Biochemist: The target is the chaperone NapD from unclassified Desulfobacteraceae: MPIGGFVVNAQPEFVNEVAGELSDIDDVEVYGFDEKGNIVAVIDSESSTIMEAQVKKIEGLDSVLTVGVAYLHAEDEVEKIENGELVIDNPFQNRKKH

The starting nanobody, numbered sequentially along the chain, is: QVQLVESGGGLVQAGGSLRLSCAASGIISNFALMAWYRQDPGKQRALVARILASGRTHYDDSVKGRFTISRDNAKNTVHLQMNSLKPEDTAVYYCNAFDVFAMKEYWGQGTQVTVSS

Here is the predicted structure of the unmutated complex.
Amino acid sequence: MPIGGFVVNAQPEFVNEVAGELSDIDDVEVYGFDEKGNIVAVIDSESSTIMEAQVKKIEGLDSVLTVGVAYLHAEDEVEKIENGELVIDNPFQNRKKH
Amino acid sequence: QVQLVESGGGLVQAGGSLRLSCAASGIISNFALMAWYRQDPGKQRALVARILASGRTHYDDSVKGRFTISRDNAKNTVHLQMNSLKPEDTAVYYCNAFDVFAMKEYWGQGTQVTVSS
């Protein structure tokens, strides 16, 4: 079960709204934000595939500028990948929204 | 500097109970999550349970219903109540925490749990 800590940077004038939108996403918990638009979030998902989907959903929000990875534990998913059960991709290496 | 210190490990018979505790030393702002991992010799650390500051929990399937994780946010402490212990629960248990302001992960030194048949 992977868990990751993320810094979501949103347009500052919309940071409250984005924090609310993040809190409504399954497996996403918001832990704080500031006036500069930085939001600290944790994603606690059943699989790396689900986590990747949630990150892409966050990146797709209109007021989200970037999503950065601060912390990632995916040991059980890595073990499954080595056994050929799952494919893990770390989309968080791209910390800028396209 | 932040240090995590585990306690409560030891030797117990199968079917018994132990309560692990982990306390953070130093000045700490916020742990977004606290967790317990365990490690058998020659294996990677595996998640046992984690708890978010919101109180949301997750358990590995092998311990669900037997173990309960809890935390005290004011004291930055986490506990693991381990009931109905099995020999397979024998491992070194590590406390883990993530500080949201430092954006930094911390690990304890580990405490041995041994469950005899």

Structural biologist: All structures and outcomes here are computed predictions, with no assay behind them.

Biochemist: In the first trial, does the nanobody with L33→F, R56→W and F98→N outperform the starting design?

Structural biologist: No, it is predicted to underperform. Neither design settles into a reliable position on the target, so contacts cannot explain the drop. The starting design remains the current lead.

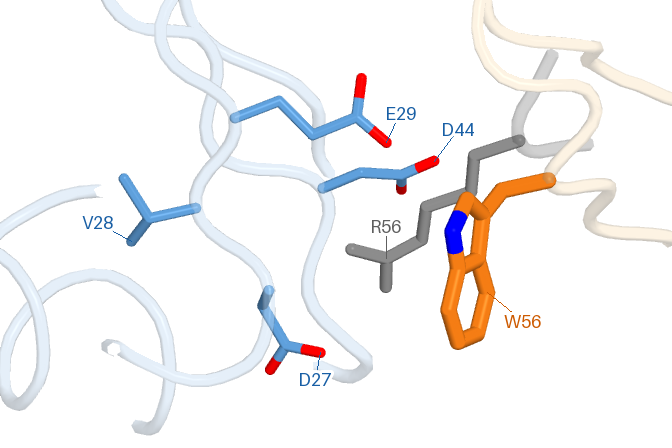
R56→W near target D27, E29 and D44, with the old side chain gray, the new one orange and target residues blue. Each close-up shows one of several predicted models, with close polar atoms joined by dashes; the description keeps to bonds found in a majority of the models.

Biochemist: Would ordering L52→W, in CDR2, give me a better binder?

Structural biologist: No, a worse one in the prediction. Again the binding position is uncertain, so there is no specific clash to blame on the larger side chain.

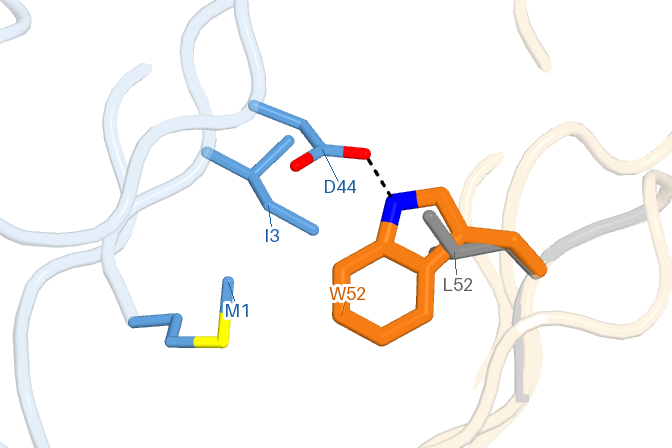
L52→W near target M1, I3 and D44, with the old binder laid onto the new pose.

Biochemist: Can I order A32→I, in CDR1, without worrying about losing binding?

Structural biologist: Predicted binding holds about steady. The added hydrophobic bulk still yields no convincing complex, and the mutation is not kept.

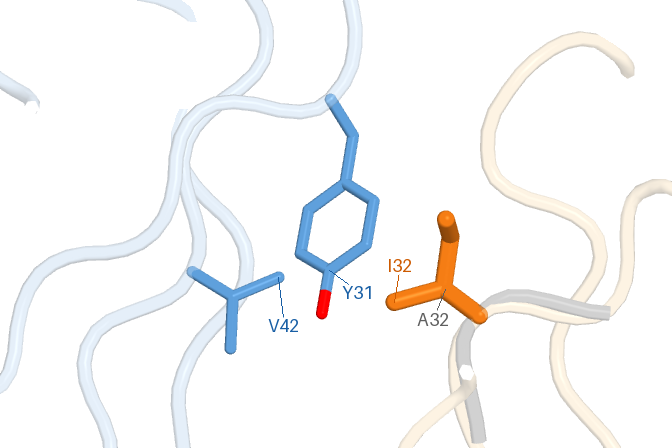
A32→I near target Y31 and V42, with the old binder laid onto the new pose.

Biochemist: How would you characterise the impact of R56→K, F98→Y and M103→L on the bound state?

Structural biologist: It is greatly stabilised in the model, and this becomes the current lead. A well-defined interface appears. In CDR2, K56 forms salt bridges with target D27 and D44 and hydrogen-bonds to the D44 backbone. In CDR3, Y98 lies against target G5, V42 and Y71, while L103 meets target V7 and A70. A positive charge suits the acidic patch, and ring and aliphatic carbons suit the largely nonpolar strands, but this trial cannot divide the credit.

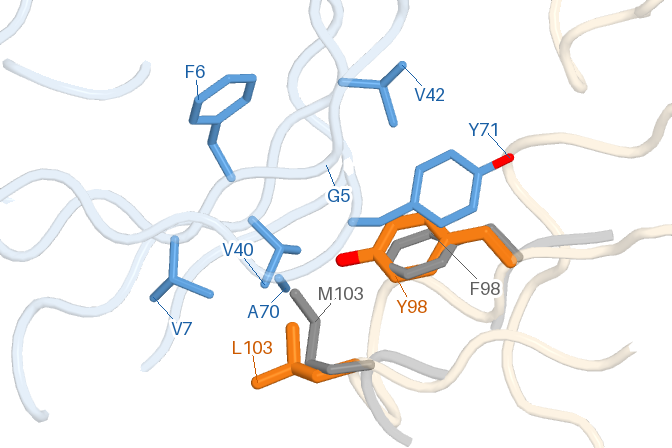
M103→L and F98→Y near target G5, V7, V42, A70 and Y71.

Biochemist: How would the reversion Y98→F, on its own, change the interaction?

Structural biologist: It is predicted to weaken it sharply, so Y98 stays. Phenylalanine keeps target Y71 but loses G5 and V42. The nanobody shifts: its A53 reaches target Y31, while its F101 leaves target Y31 and V40. Only a hydroxyl is removed, so I infer that it helps seat the ring, although no hydrogen-bond partner is evident.

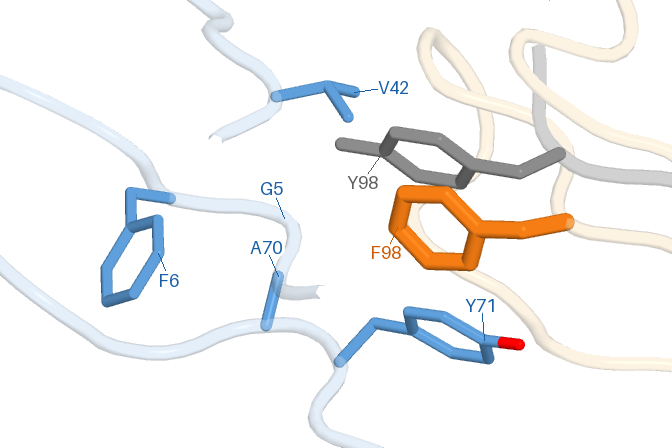
Y98→F near target G5, V42, A70 and Y71.

Biochemist: Is it fair to say that F31→L, in the nanobody's CDR1, outperforms the current lead?

Structural biologist: Yes, in the prediction it does, and it is carried forward. Neither side chain touches the target consistently. Elsewhere, binder Y98 loses target V42 and binder W107 loses target H73, so the contacts do not explain the gain. An indirect effect on loop shape is possible.

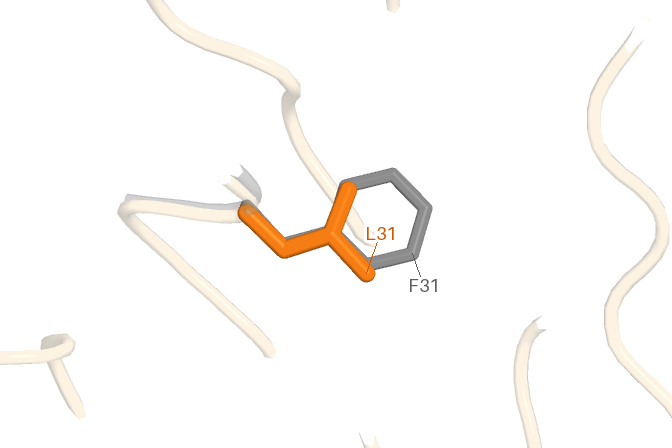
F31→L, with no target residue close enough to be drawn.

Biochemist: Would ordering N30→Q, L33→I and A53→D together give me a better binder?

Structural biologist: Yes, a better predicted binder, and the new current lead. Binder positions 30 and 53 go from grazing target Y31 to resting against it, plausibly because both side chains are longer. I33 keeps target I3 and Y71 and adds V42. Binder Y98 also gains target A70, and W107 regains target H73. The fit looks snugger, though no single mutation can claim the gain.

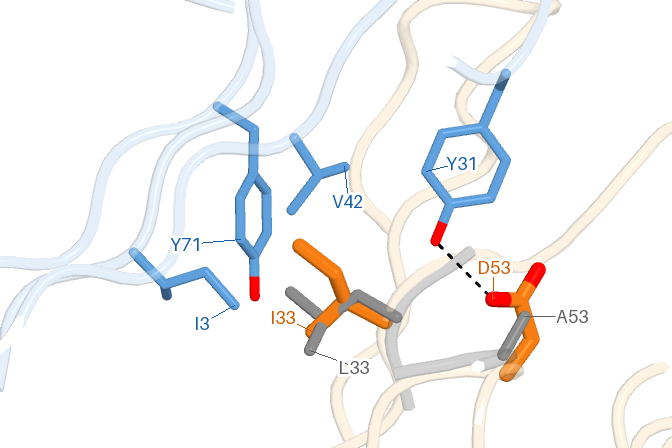
L33→I and A53→D near target I3, Y31, V42 and Y71.

Biochemist: Can I order D53→A, T57→I and Y98→F without losing binding?

Structural biologist: No, predicted binding drops steeply, and no reliable complex remains. Binder D53 had leaned on target Y31, and Y98 on target G5, A70 and Y71, whereas T57 had no consistent partner. Y98→F is the leading suspect, given its earlier effect alone. None of these is kept.

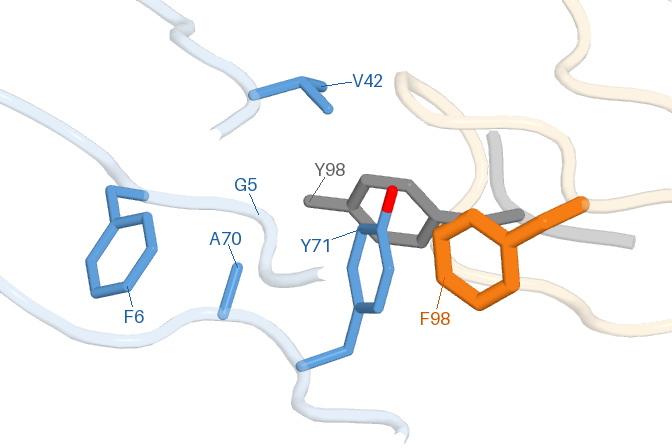
Y98→F near target G5, V42, A70 and Y71.

Biochemist: What do I33→V, Y98→N and V100→L do to the bound state?

Structural biologist: They strongly destabilise it in the model, so the current lead stands. The nanobody loses its defined position. All three sites touched the strands, with binder V100 against target Y31 and V40. Asparagine probably cannot cover the surface that the Y98 ring did, but the other mutations may contribute.

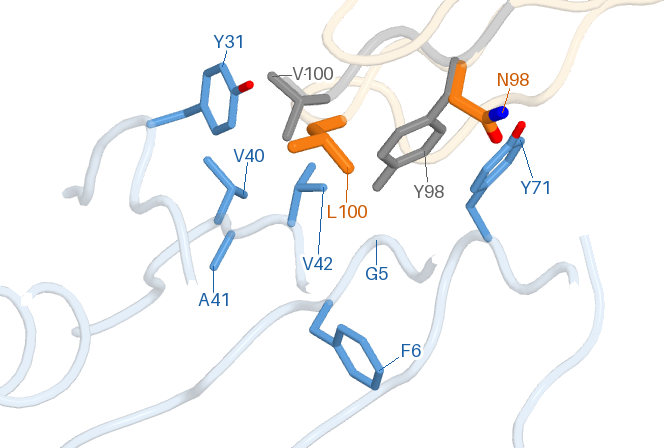
V100→L and Y98→N near target G5, Y31, V40, V42 and Y71.

Biochemist: How would I33→V, D53→N and F101→G change the interaction?

Structural biologist: They are predicted to strengthen it, and this becomes the current lead. V33 retains target I3, V42 and Y71, so valine was probably not the problem in the previous trial. N53 still rests on target Y31 and removes a negative charge facing an acidic protein, which may help. G101 gives up the phenylalanine's contacts with target Y31, G32 and V40, so that ring seems dispensable here. Elsewhere, binder Y98 trades target A70 for V42, E105 gains packing against target H73, and N96 loses its hydrogen bond to target Y71. Which mutation drives the gain is unresolved.

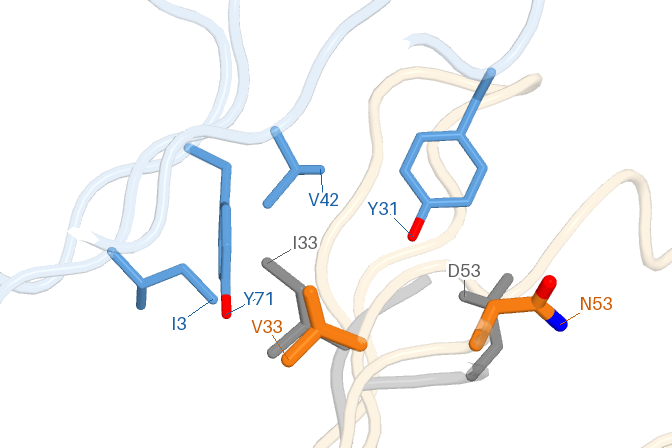
I33→V and D53→N near target I3, Y31, V42 and Y71.

Biochemist: Does K56→F outperform the current lead?

Structural biologist: No, it underperforms in the prediction, and lysine stays. The salt bridges to target D27 and D44 disappear, along with the backbone hydrogen bond, and phenylalanine only brushes target E29 and D44. An uncharged ring seems a poor partner for this cluster of carboxylates.

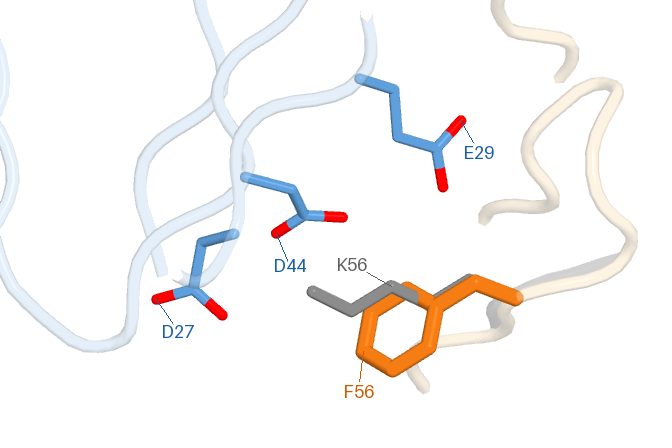
K56→F near target D27, E29 and D44.

Biochemist: Would ordering L52→W, K56→L and Y98→E get me a better binder?

Structural biologist: No, a much worse one by prediction, with no dependable placement. Binder L52 had rested against target D44. Leucine cannot reproduce the K56 salt bridges, and glutamate puts a charge where the Y98 ring covered target G5, V42 and Y71. Any of the three could be costly, and all are dropped.

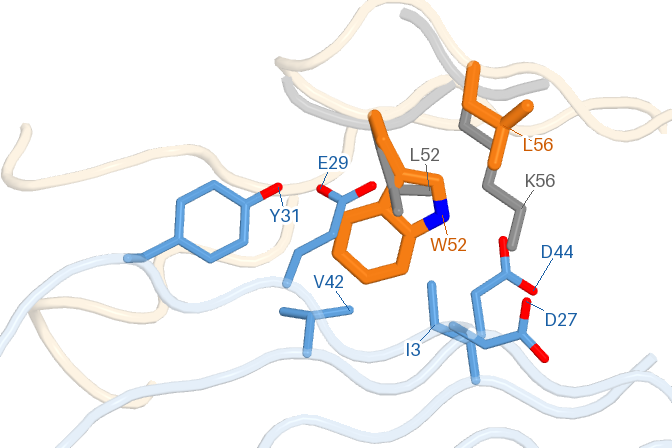
L52→W and K56→L near target D27, E29 and D44, with the variant laid onto the earlier design's pose.

Biochemist: Is it safe for binding to order R50→M, K56→Y and E105→S?

Structural biologist: No, binding is expected to fall sharply, and the set is discarded. The model no longer places the nanobody with confidence. Binder R50 had formed a salt bridge with target D44, hydrogen-bonded to the M1 backbone and touched I3. Replacing it along with K56 strips positive charge from the region facing the acidic patch. Serine is also probably too short to copy the E105 hydrogen bond to target H73.

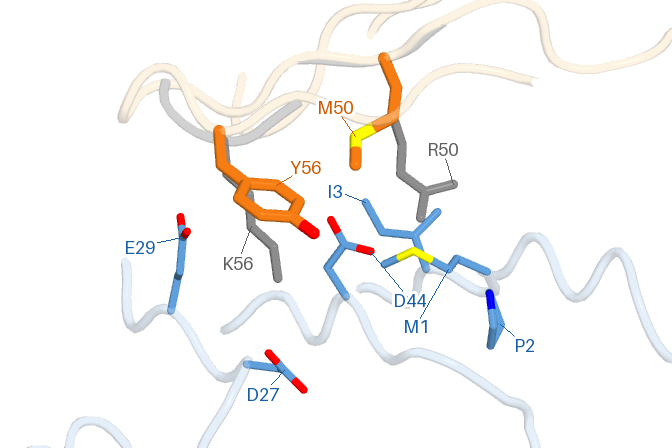
R50→M and K56→Y near target M1, I3, D27 and D44, with the variant laid onto the earlier design's pose.

Biochemist: How do N53→K, N96→D and V100→Y affect the bound state?

Structural biologist: The modelled complex is greatly destabilised, so the current lead is unchanged. K53 still meets target Y31, while D96 loses the asparagine's faint contact with target Y71 and H73. Y100 keeps target Y31 but leaves V40 and spreads onto G5, V42 and Y71, where binder Y98 sits. Meanwhile, binder Y98 loses target G5, V33 loses target V42, and Q30 loses target Y31. The new ring may crowd its neighbours, though the charge changes could matter too.

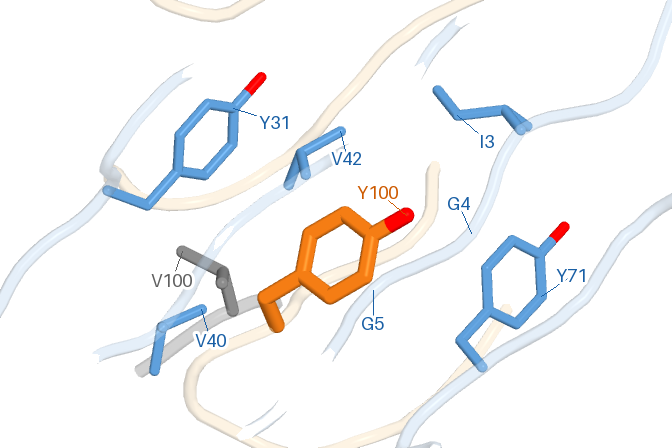
V100→Y near target G5, Y31, V40, V42 and Y71.

Biochemist: How would Y98→L, L103→F and E105→Y change the interaction?

Structural biologist: They would weaken it severely, according to the model, and are not kept. No clear binding position survives. Position 98 loses its aromatic ring, while larger rings replace L103 beside target V7 and A70, and E105 beside target Y71 and H73. CDR3 may no longer match the surface, but the effects cannot be separated.

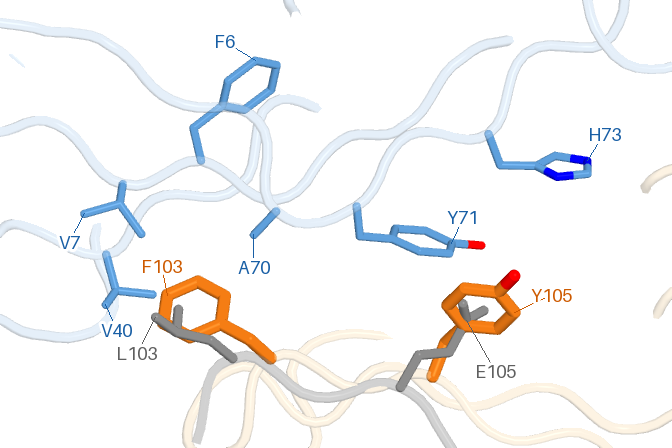
L103→F and E105→Y near target V7, A70, Y71 and H73.

Biochemist: Do Q30→N, V33→L and Y98→F together beat the current lead?

Structural biologist: No, they are predicted to fall far short, leaving no trustworthy complex. These conservative swaps alter the side chains that touched target Y31, I3, G5, V42 and Y71. Binder N30 and L33 were both present in earlier well-defined complexes, so suspicion falls again on Y98→F.

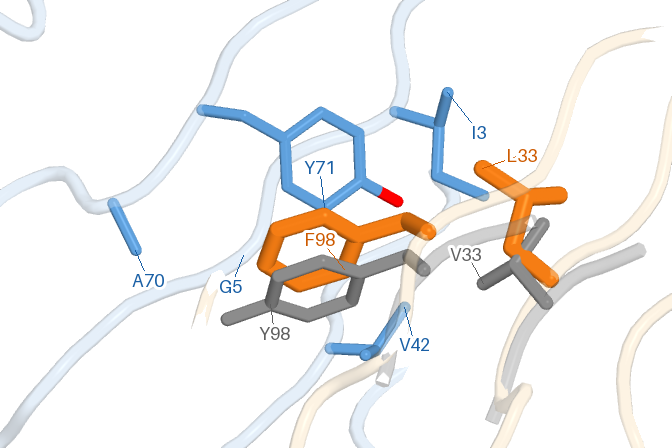
Y98→F and V33→L near target I3, G5, V42 and Y71.

Biochemist: Would ordering V33→Y give me a better binder?

Structural biologist: No, a far worse predicted binder, so valine stays. Tyrosine keeps target I3 and Y71 but loses V42. New contacts appear, including hydrogen bonds from the binder's A32 backbone to target Y31 and from E105 to target Y71. However, framework residue Y37 loses its hydrogen bond to target H73, and K56 no longer nestles against target D44. The ring probably demands too much room where smaller aliphatic side chains fit.

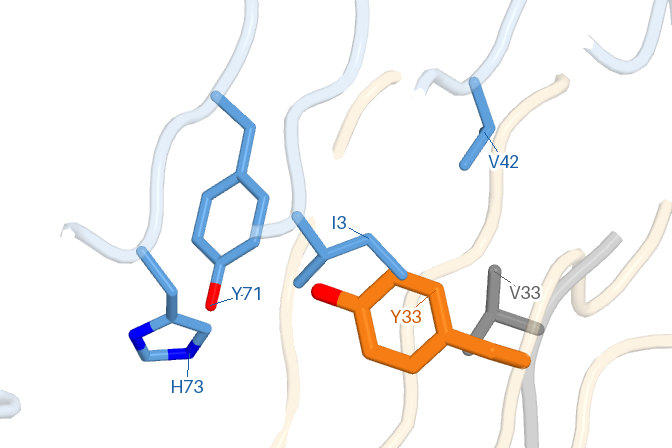
V33→Y near target I3, V42, Y71 and H73.

Biochemist: Can I order E105→T without worrying about binding?

Structural biologist: No, predicted binding drops heavily. Threonine still touches target Y71 but loses both the packing and the hydrogen bond with H73, and binder V33 slips off target Y71. Glutamate's reach and its carboxylate seem to matter here, so it stays.

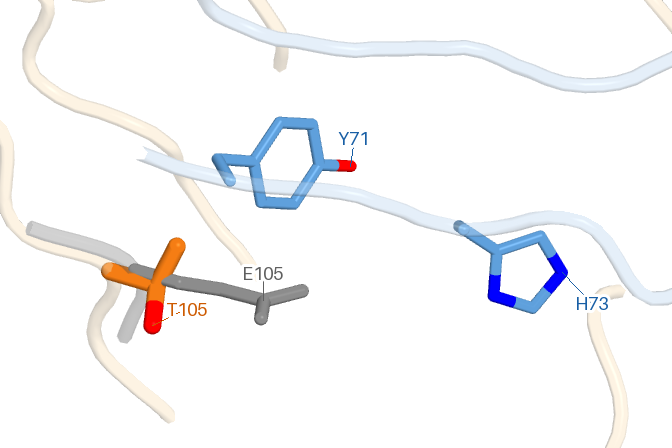
E105→T near target Y71 and H73.

Biochemist: Which design comes out best overall?

Structural biologist: The current lead, which carries N30→Q, F31→L, L33→V, A53→N, R56→K, F98→Y, F101→G and M103→L. It has a confidently modelled interface and is predicted to bind far better than the starting design.

Its sequence is: QVQLVESGGGLVQAGGSLRLSCAASGIISQLAVMAWYRQDPGKQRALVARILNSGKTHYDDSVKGRFTISRDNAKNTVHLQMNSLKPEDTAVYYCNAYDVGALKEYWGQGTQVTVSS

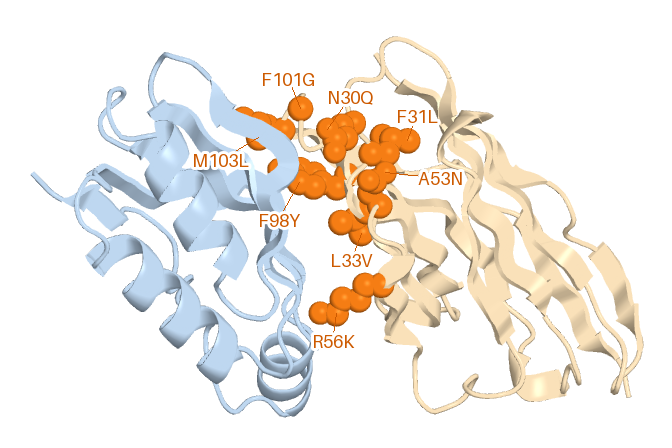
The whole final complex, with the target pale blue, the binder pale orange and side chains that differ from the start as orange spheres.

Biochemist: What does this target want from a binder?

Structural biologist: The predictions favor a close fit over the strands, flanked by polar contacts. At the centre, they favor binder Y98 over target G5, V42 and Y71, with compact valine or isoleucine at 33 against target I3, V42 and Y71. The acidic patch at target D27 and D44 suits positive K56, and target H73 suits the long, hydrogen-bonding E105. Single mutations support the importance of all four binder positions.

With less direct evidence, they favor R50 beside target D44, V100 on target Y31 and V40, L103 on target V7 and A70, and Q30 and N53 around target Y31. Away from the interface, they prefer leucine to phenylalanine at binder position 31.

They argue against replacing Y98, even with phenylalanine, removing the charge at 56, shortening E105, or putting a bulky ring at 33 and possibly 100.